Researcher: An arginine on a target loop sits between neighbouring aspartates of a 92-residue minibinder. The target is phosphorylated adapter RNA export protein from Chloroflexota, possibly just one domain of it.

Target sequence: MRASRAKERQAEEEAKKRAAINERQQRRAFQQAVDELATYLGETGGKPKATIERSVAYLGIEAAQALRQEVEQIEADGGMMTADGTRRRTPGGIYLLLLKQRLNDAGKKAELKQILNG

Starting binder: RRYIRRAIRVLRRILRILRRRRSRRARRYRRAVRRLIRMLEDGDIDDDDIVLDHFRNGKGAPLYDDFQAAYDVAKEAADENPEVKKELEKLQ

The two are predicted to dock like this:
Amino acid sequence: MRASRAKERQAEEEAKKRAAINERQQRRAFQQAVDELATYLGETGGKPKATIERSVAYLGIEAAQALRQEVEQIEADGGMMTADGTRRRTPGGIYLLLLKQRLNDAGKKAELKQILNG
Amino acid sequence: RRYIRRAIRVLRRILRILRRRRSRRARRYRRAVRRLIRMLEDGDIDDDDIVLDHFRNGKGAPLYDDFQAAYDVAKEAADENPEVKKELEKLQ
């Protein structure tokens, strides 16, 4: 009975260590994904970068990267004009448009509002 | 939120000033001002500081390029119409 208890405590300690390592790795992967996306979209800091970060937290890394690939394809196809037709959209502006379309189509307006303005 | 509500009121006054003219250019200006109002009312930007960057500094973050494009057209209206300029300056 005492040897079984000691084995259980050691297994629990190892599980806590693995969980802590996994959590740090996930935070690093998340931050790297946010930093890479923000750089591509032209937003290096401040509140606009925080908007991008919230979008990655909501969508998950894989979906956010897929949305970036859609932006890249639109850019390769010649870009997109702003809604009033006066200017070419930035990659960040295209990303925001696609995010709005996706969340509005999914009925997630409250979540979109939180992403856009915190 | 207070600043955004004030901005909507000022933009509506600008829209009224622009309705006094019947040119193609005035119609373009009115469309831009209506777009600014709609974006603020819809909550596309719901942060006073982000909106203030556009009005005070004349330039906001690239992420909000639809808002920036409409603001630039409204600025053109202000450059040629002293009444519009006077109203727009209230937001700086």
């Amino acid at each position: 009975m005492r040897a079984s208890r000691a084995k259980e405590r050691q297994a629990e300690e190892e599980a806590k260590k693995r969980a802590a390592i996994n959590e740090r790795q996930q935070r690093r992967a998340f931050q790297q994904a946010v930093d890479e996306l923000a750089t591509y979209l032209g937003e290096t800091g401040g509140k606009p970068k925080a908007t991008i970060e919230r979008s990655v937290a909501y969508l998950g890394i894989e979906a956010a990267q897929a949305l970036r690939q859609e932006v890249e394809q639109i850019e390769a196809d010649g870009g997109m004009m702003t809604a009033d037709g006066t200017r070419r959209r930035t990659p960040g502006g295209i990303y925001l448009l696609l995010l709005k379309q996706r969340l509005n189509d999914a009925g997630k307006k409250a979540e979109l509002k939180q992403i856009l303005n915190g | 939120r207070r600043y955004i509500r004030r901005a909507i009121r000022v933009l509506r006054r600008i829209l009224r000033i622009l309705r006094r003219r019947r040119s193609r250019r005035a119609r373009r200006y009115r469309r831009a001002v209506r777009r600014l109002i709609r974006m603020l009312e819809d909550g596309d930007i719901d942060d006073d500081d982000i909106v203030l960057d556009h009005f005070r500094n004349g330039k906001g973050a690239p992420l909000y390029d639809d808002f920036q494009a409409a603001y630039d057209v409204a600025k053109e209206a202000a450059d040629e119409n002293p009444e519009v300029k006077k109203e727009l300056e209230k937001l700086q």

How do they fit together?

Modeller: The structures and every effect on binding here are computed predictions, not measurements. That arginine, target Arg89, forms salt bridges with Asp65 and Asp66 in the binder's fourth helix, while binder Asp72 pairs with target Arg87. The preceding binder loop sets Leu63 among target Glu43, Pro48, Thr51, Gly92 and Leu96. Binder Asp47 and Asp49 meet target Lys47.

Researcher: What happens in the first step, with the binder mutations Y64W+D66L?

Modeller: The variant ranks far lower than the start and has no reliable bound pose. Loop residue Tyr64 originally lies against target Pro48 and Leu96, and Asp66 bonds to target Arg89 and the Ala83 backbone. Leucine's side chain cannot make those polar links, and tryptophan needs more room, so either could be responsible.

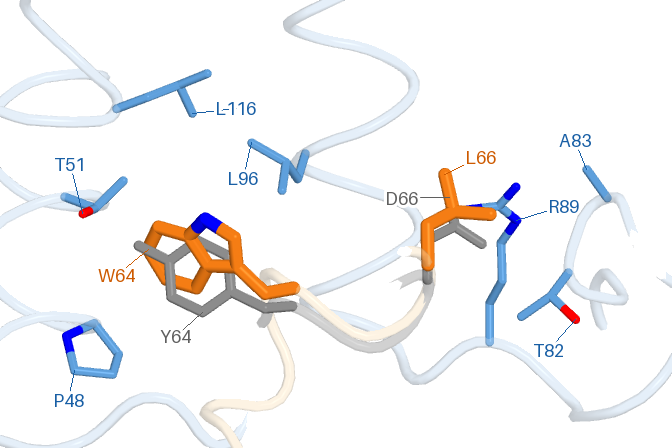
Y64W+D66L near target Pro48, Arg89 and Leu96, with old side chains gray, new ones orange and target residues blue. Each close-up shows one of several predicted models, with close polar atoms joined by dashes; the discussion ignores those that don't recur across predictions.

Researcher: And G43L+A69N?

Modeller: This is predicted to diminish binding, and the binder's placement becomes uncertain. In the start, the backbone of loop Gly43 hydrogen-bonds to target Asn117, and Ala69 in the fourth helix rests against target Thr82 and Arg87. Replacing glycine may restrict the loop, though the two effects cannot be separated.

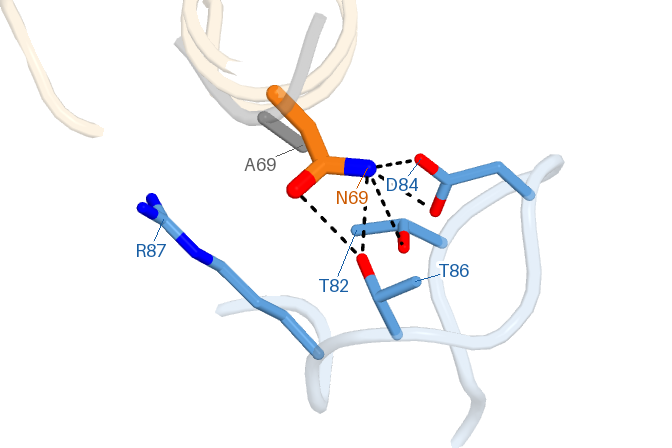
A69N beside target Thr82, Asp84, Thr86 and Arg87.

Researcher: How does D65F+D66F fare?

Modeller: It ranks much lower, with no dependable pose, so the start remains the best design so far. Phenylalanines remove the charges facing target Arg89, along with side-chain hydrogen bonds to target Thr90 and Ala83. This polar patch probably offers the rings little in return.

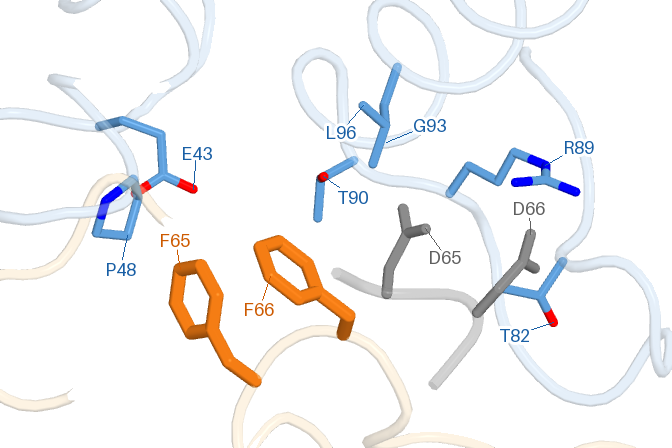
D65F+D66F laid onto the earlier design's pose, near target Thr82, Arg89 and Thr90.

Researcher: What about L63M+A70H?

Modeller: The pair is predicted to boost binding greatly, and both mutations carry forward. Met63 keeps leucine's neighbours and its backbone hydrogen bond to target Glu43, and its flexible, unbranched chain may fit that pocket more comfortably. In the fourth helix, His70 lies against target Asp84, which alanine only grazes. Either could supply the gain, which comes despite losses including binder Asp44's salt bridge to target Lys100.

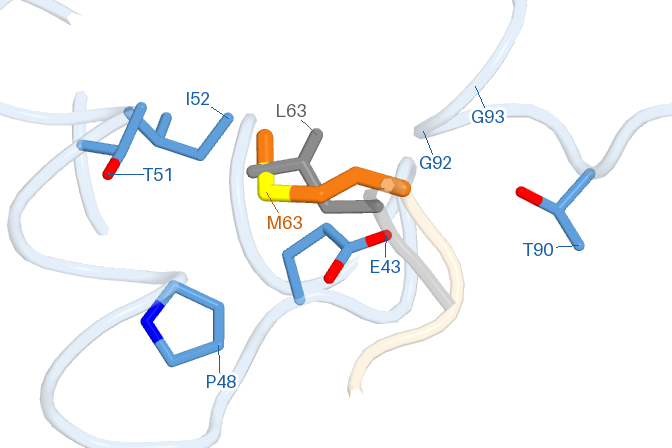
L63M among target Glu43, Pro48, Thr51 and Gly92.

Researcher: On that design, what does D42N+I50P do?

Modeller: It ranks far lower and cannot be placed with confidence. Beforehand, Asp42 in the second helix makes a backbone hydrogen bond with target Lys113, and Ile50 in the third leans on target Lys47. Proline lacks the amide hydrogen a helix uses, so it may distort the stretch presenting acids to that lysine.

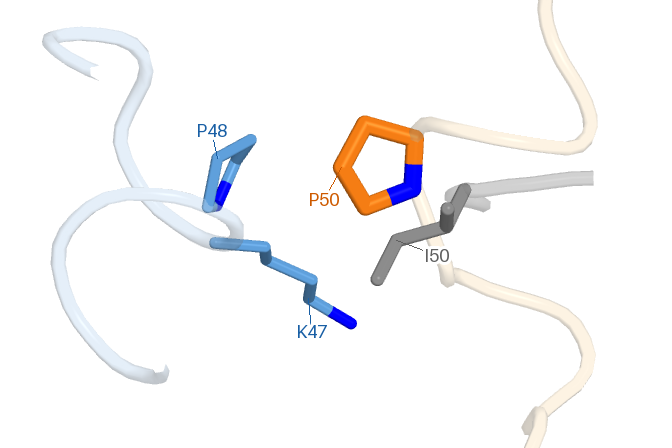
I50P superimposed on the earlier pose, beside target Lys47 and Pro48.

Researcher: Where does A61F+M63H rank?

Modeller: Far lower, with its docking unresolved. In the best design so far, loop residues Ala61 and Met63 both touch target Pro48. Phenylalanine adds considerable bulk there, while histidine offers a rigid, polar ring to a pocket that seems to prefer a pliable, nonpolar chain.

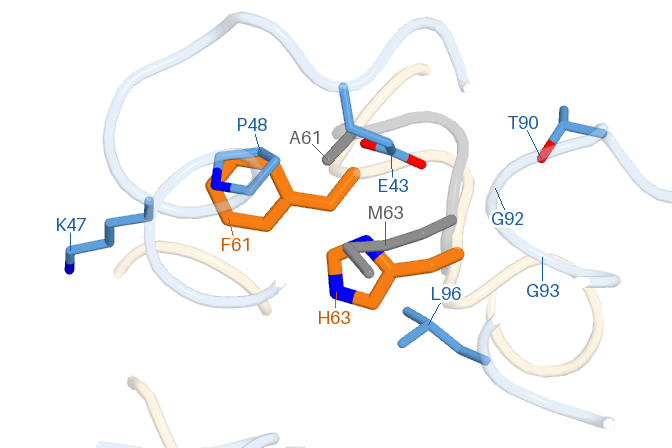
A61F+M63H near target Glu43, Pro48, Gly92 and Leu96.

Researcher: What comes of D47Y+D66W?

Modeller: It is predicted to diminish binding sharply, and no trustworthy pose emerges. Loop Asp47 normally pairs with target Lys47, and Asp66 with target Arg89. Neutral aromatics presumably weaken the charge matching in separate parts of the interface at once.

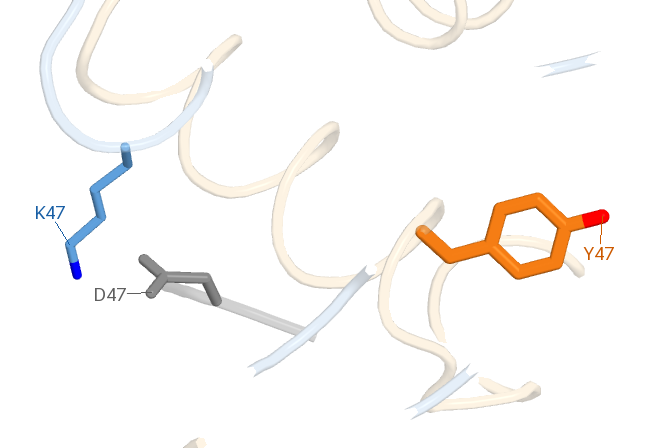
D47Y overlaid on the earlier pose, next to target Lys47.

Researcher: And the polar replacements D47S+D65N?

Modeller: They rank lower. Ser47 only brushes target Lys47. Asn65 finds a hydrogen bond to the backbone of target Arg88, but gives up the salt bridge to target Arg89. Polarity alone appears not to replace charge at one or both positions.

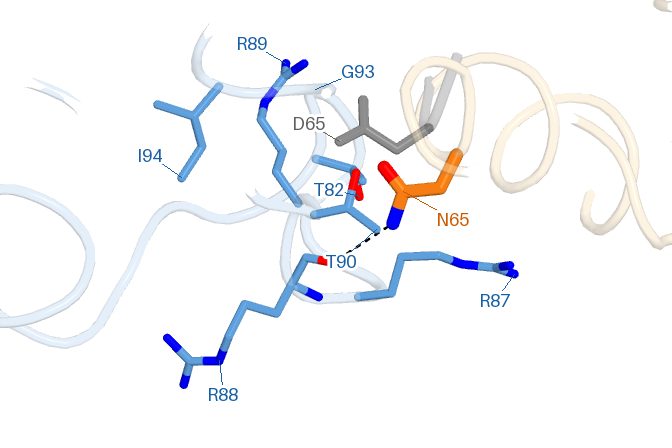
D65N among target Thr82, Arg88, Arg89 and Thr90.

Researcher: What is the prediction for D49Q+A69N?

Modeller: This step is expected to diminish binding. Asn69 hydrogen-bonds to target Asp84 and Thr86, but Gln49 in the third helix loses the salt bridge to target Lys47, and binder His70 no longer rests on Asp84. The new hydrogen bonds apparently do not cover those costs.

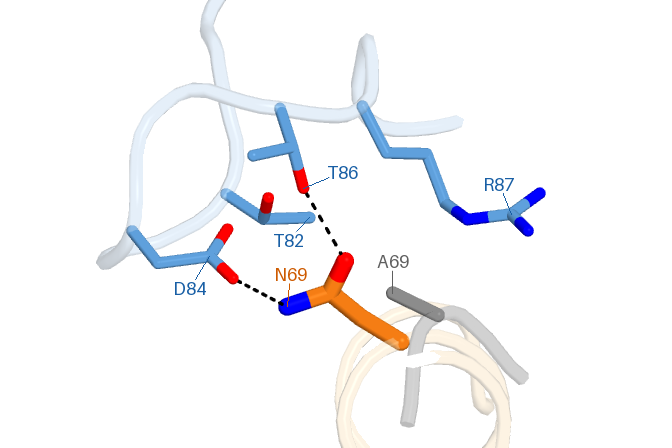
A69N with target Asp84, Thr86 and Arg87.

Researcher: How about A61Y+P62D?

Modeller: It ranks much lower. Tyr61 still touches target Pro48, and Asp62 retains the backbone hydrogen bond to target Thr90, but proline's contact with target Glu43 disappears, as does binder Asp72's packing against target Arg87. Removing proline may loosen the loop, and an acid near Glu43 could be unfavorable.

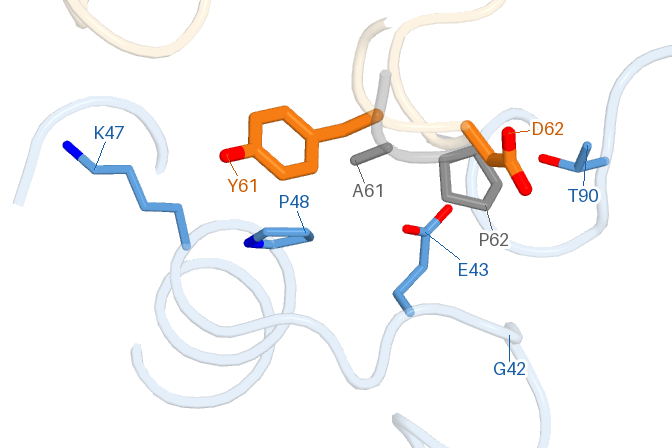
A61Y+P62D beside target Glu43, Pro48 and Thr90.

Researcher: What does D42E+D66Y give?

Modeller: A variant that ranks far lower. Tyr66 reaches target Leu96 but abandons target Ala83 and Arg89, while Glu42 loses the backbone bond with target Lys113. Every replacement of Asp66 so far accompanies a large drop, suggesting its polar links matter, although it is never mutated alone.

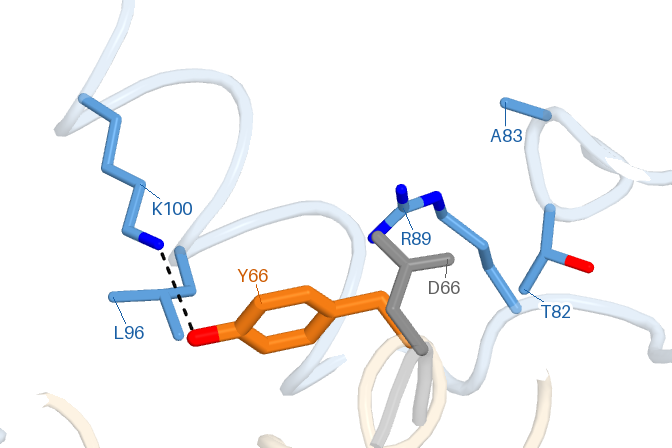
D66Y near target Ala83, Arg89 and Leu96.

Researcher: And M63F+D72E?

Modeller: Binding is predicted to diminish greatly, and the complex has no settled arrangement. Phenylalanine is wider and stiffer than the methionine it replaces in the pocket. Glutamate keeps the fourth helix's charge opposite target Arg87 but lengthens its reach. Either change in shape could interfere.

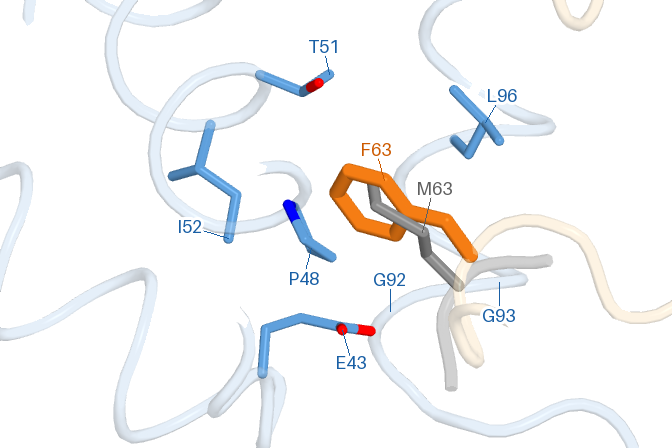
M63F among target Pro48, Thr51, Ile52 and Leu96.

Researcher: How does A61L+M63N compare?

Modeller: It ranks far lower, without a credible pose. Asparagine is shorter and more polar than methionine, so it probably matches the nonpolar surfaces of target Pro48 and Leu96 poorly. Leu61 might also crowd Pro48.

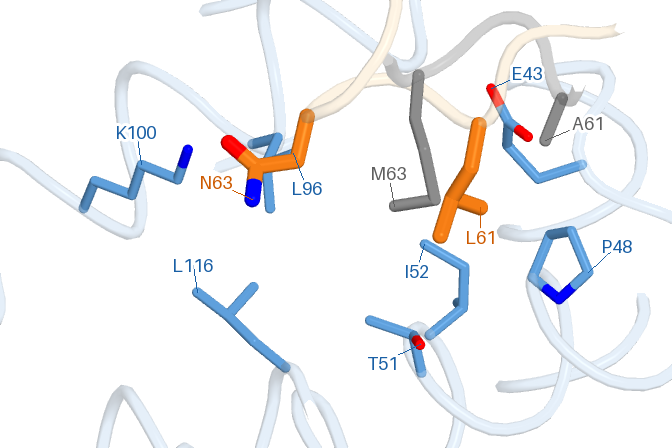
A61L+M63N placed on the earlier pose, near target Glu43, Pro48 and Leu96.

Researcher: What happens with I45T+A69G?

Modeller: The pair is predicted to diminish binding substantially. Loop Ile45 only skims target Asn117, and threonine makes no lasting contact. Gly69, like alanine, lightly touches the target loop around Thr86. These contacts hardly explain so large a drop, though glycine may destabilize the fourth helix, where Asp72 stops packing against target Arg87.

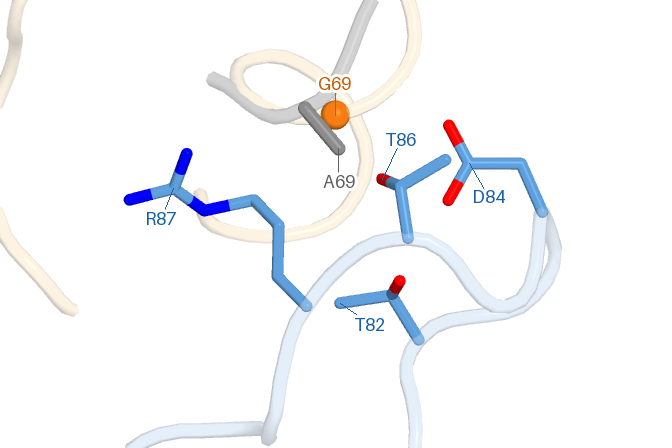
A69G opposite target Thr82, Asp84, Thr86 and Arg87.

Researcher: And with P62F+A69D?

Modeller: That ranks far lower, leaving the bound position in doubt. It removes the proline lying against target Glu43 and Thr90, and introduces an acid near target Asp84. A looser loop and charge repulsion are both plausible causes.

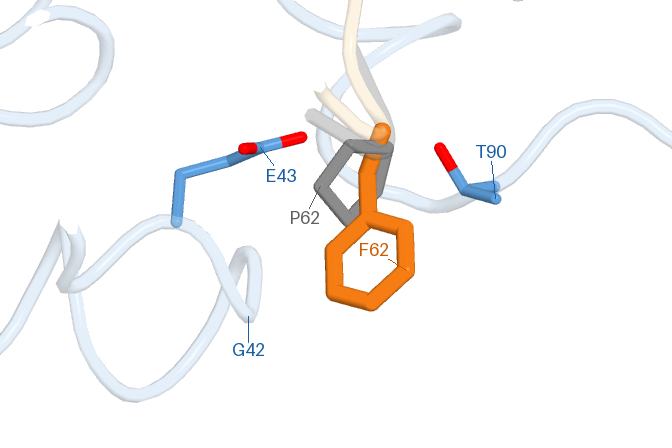
P62F beside target Gly42, Glu43 and Thr90.

Researcher: Where does D46N+M63F land?

Modeller: Much lower in rank. Loop Asn46 stays against target Asn117, as aspartate does. Phe63 occupies the pocket, but both it and binder Ala61 lose their packing with target Pro48, and binder Asp65 loses its salt bridge to target Arg89. The ring may be shifting the surrounding loop.

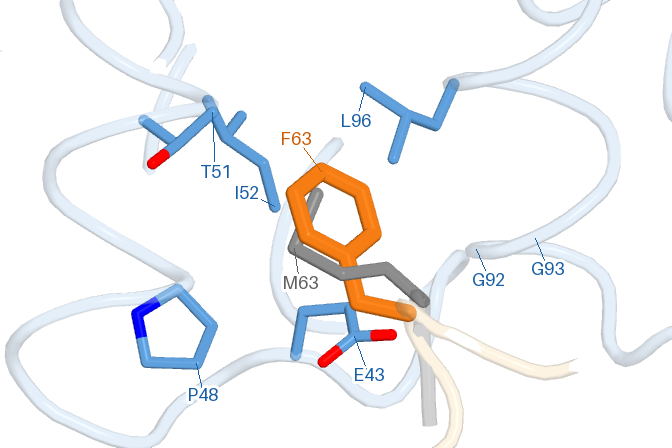
M63F with target Glu43, Pro48, Thr51 and Leu96.

Researcher: What about L52K+A61P?

Modeller: It ranks higher and becomes the best design so far, with both mutations kept. Position 52 in the third helix has no lasting target contact before or after, and Pro61 touches target Pro48 as alanine does, so the contacts do not explain the gain. Proline may hold the loop in its bound shape, or lysine may suit the binder's own fold.

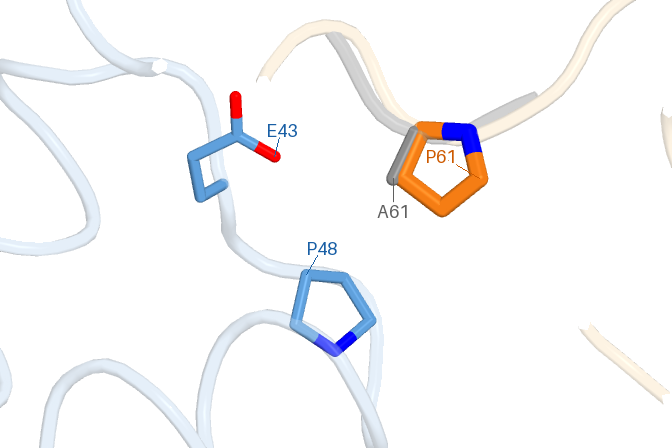
A61P next to target Glu43 and Pro48.

Researcher: From there, how does M63F+A69D do?

Modeller: It is predicted to diminish binding steeply. Phe63 adds contact with target Ile52, and Asp69 hydrogen-bonds to target Thr82, Thr86 and the Asp84 backbone. However, Asp69 also sits near Asp84's negative charge, and binder Asp49 loses its salt bridge to target Lys47. Repulsion or strain may outweigh the extra contacts.

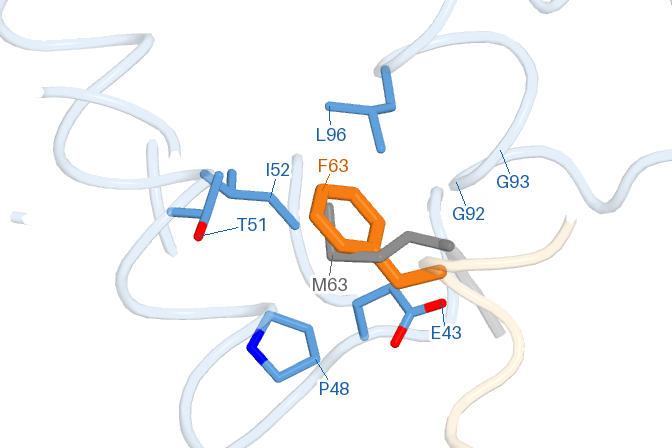
M63F amid target Pro48, Thr51, Ile52 and Gly92.

Researcher: And P62K+M63L?

Modeller: This ranks lower, so neither mutation is kept. Lys62 makes backbone hydrogen bonds with target Glu43 and Thr90 but lacks proline's packing against Glu43, and Leu63 here falls short of target Pro48. That fits a preference for proline followed by methionine, without showing which matters more.

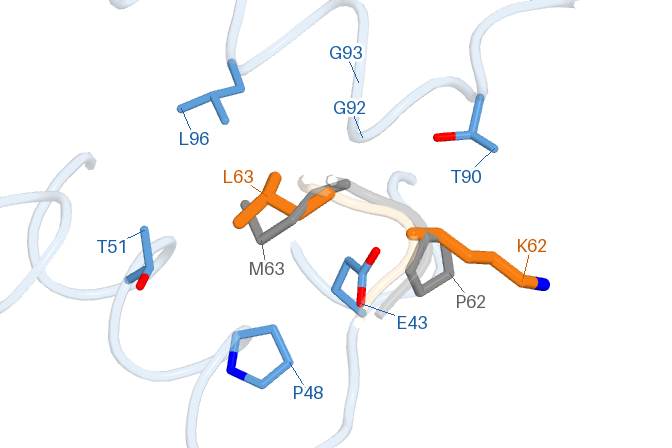
P62K+M63L near target Glu43, Pro48, Thr90 and Leu96.

Researcher: Which design is best overall?

Modeller: The one carrying L52K+A61P+L63M+A70H. It ranks far higher than the start, and its interface is predicted with confidence.

Final binder: RRYIRRAIRVLRRILRILRRRRSRRARRYRRAVRRLIRMLEDGDIDDDDIVKDHFRNGKGPPMYDDFQAHYDVAKEAADENPEVKKELEKLQ

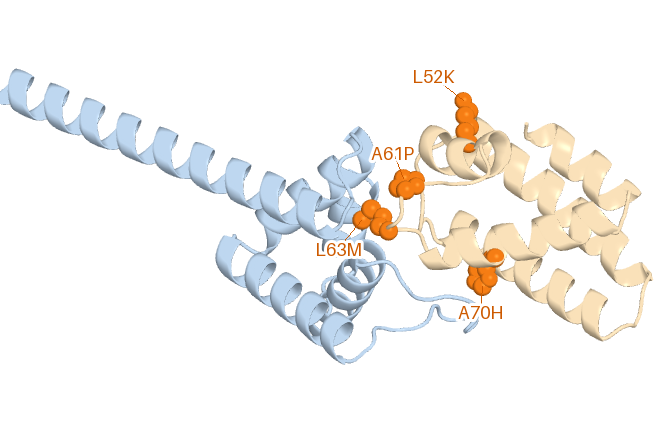
The final complex, with the target pale blue, the binder pale orange and side chains that differ from the start as orange spheres.

Researcher: What does this target want from a binder?

Modeller: The predictions favor a compact nonpolar loop flanked by acids, though paired mutations leave each residue's share an inference. In that loop, binder Pro61 and Pro62 lie against target Pro48, Glu43 and Thr90, flexible Met63 fills the pocket, and Tyr64 covers target Leu96. Around it, binder Asp47 and Asp49 should face target Lys47, Asp65 and Asp66 target Arg89, and Asp72 target Arg87. A small, helix-friendly Ala69 and His70 suit the target loop around Asp84.

The predictions disfavor phenylalanine or polar side chains at binder position 63, bulky ones at 61, losing Pro62, and glycine, asparagine or aspartate at 69. They also argue against trading the salt bridges to target Lys47 and Arg89 for hydrophobic bulk or neutral hydrogen bonds.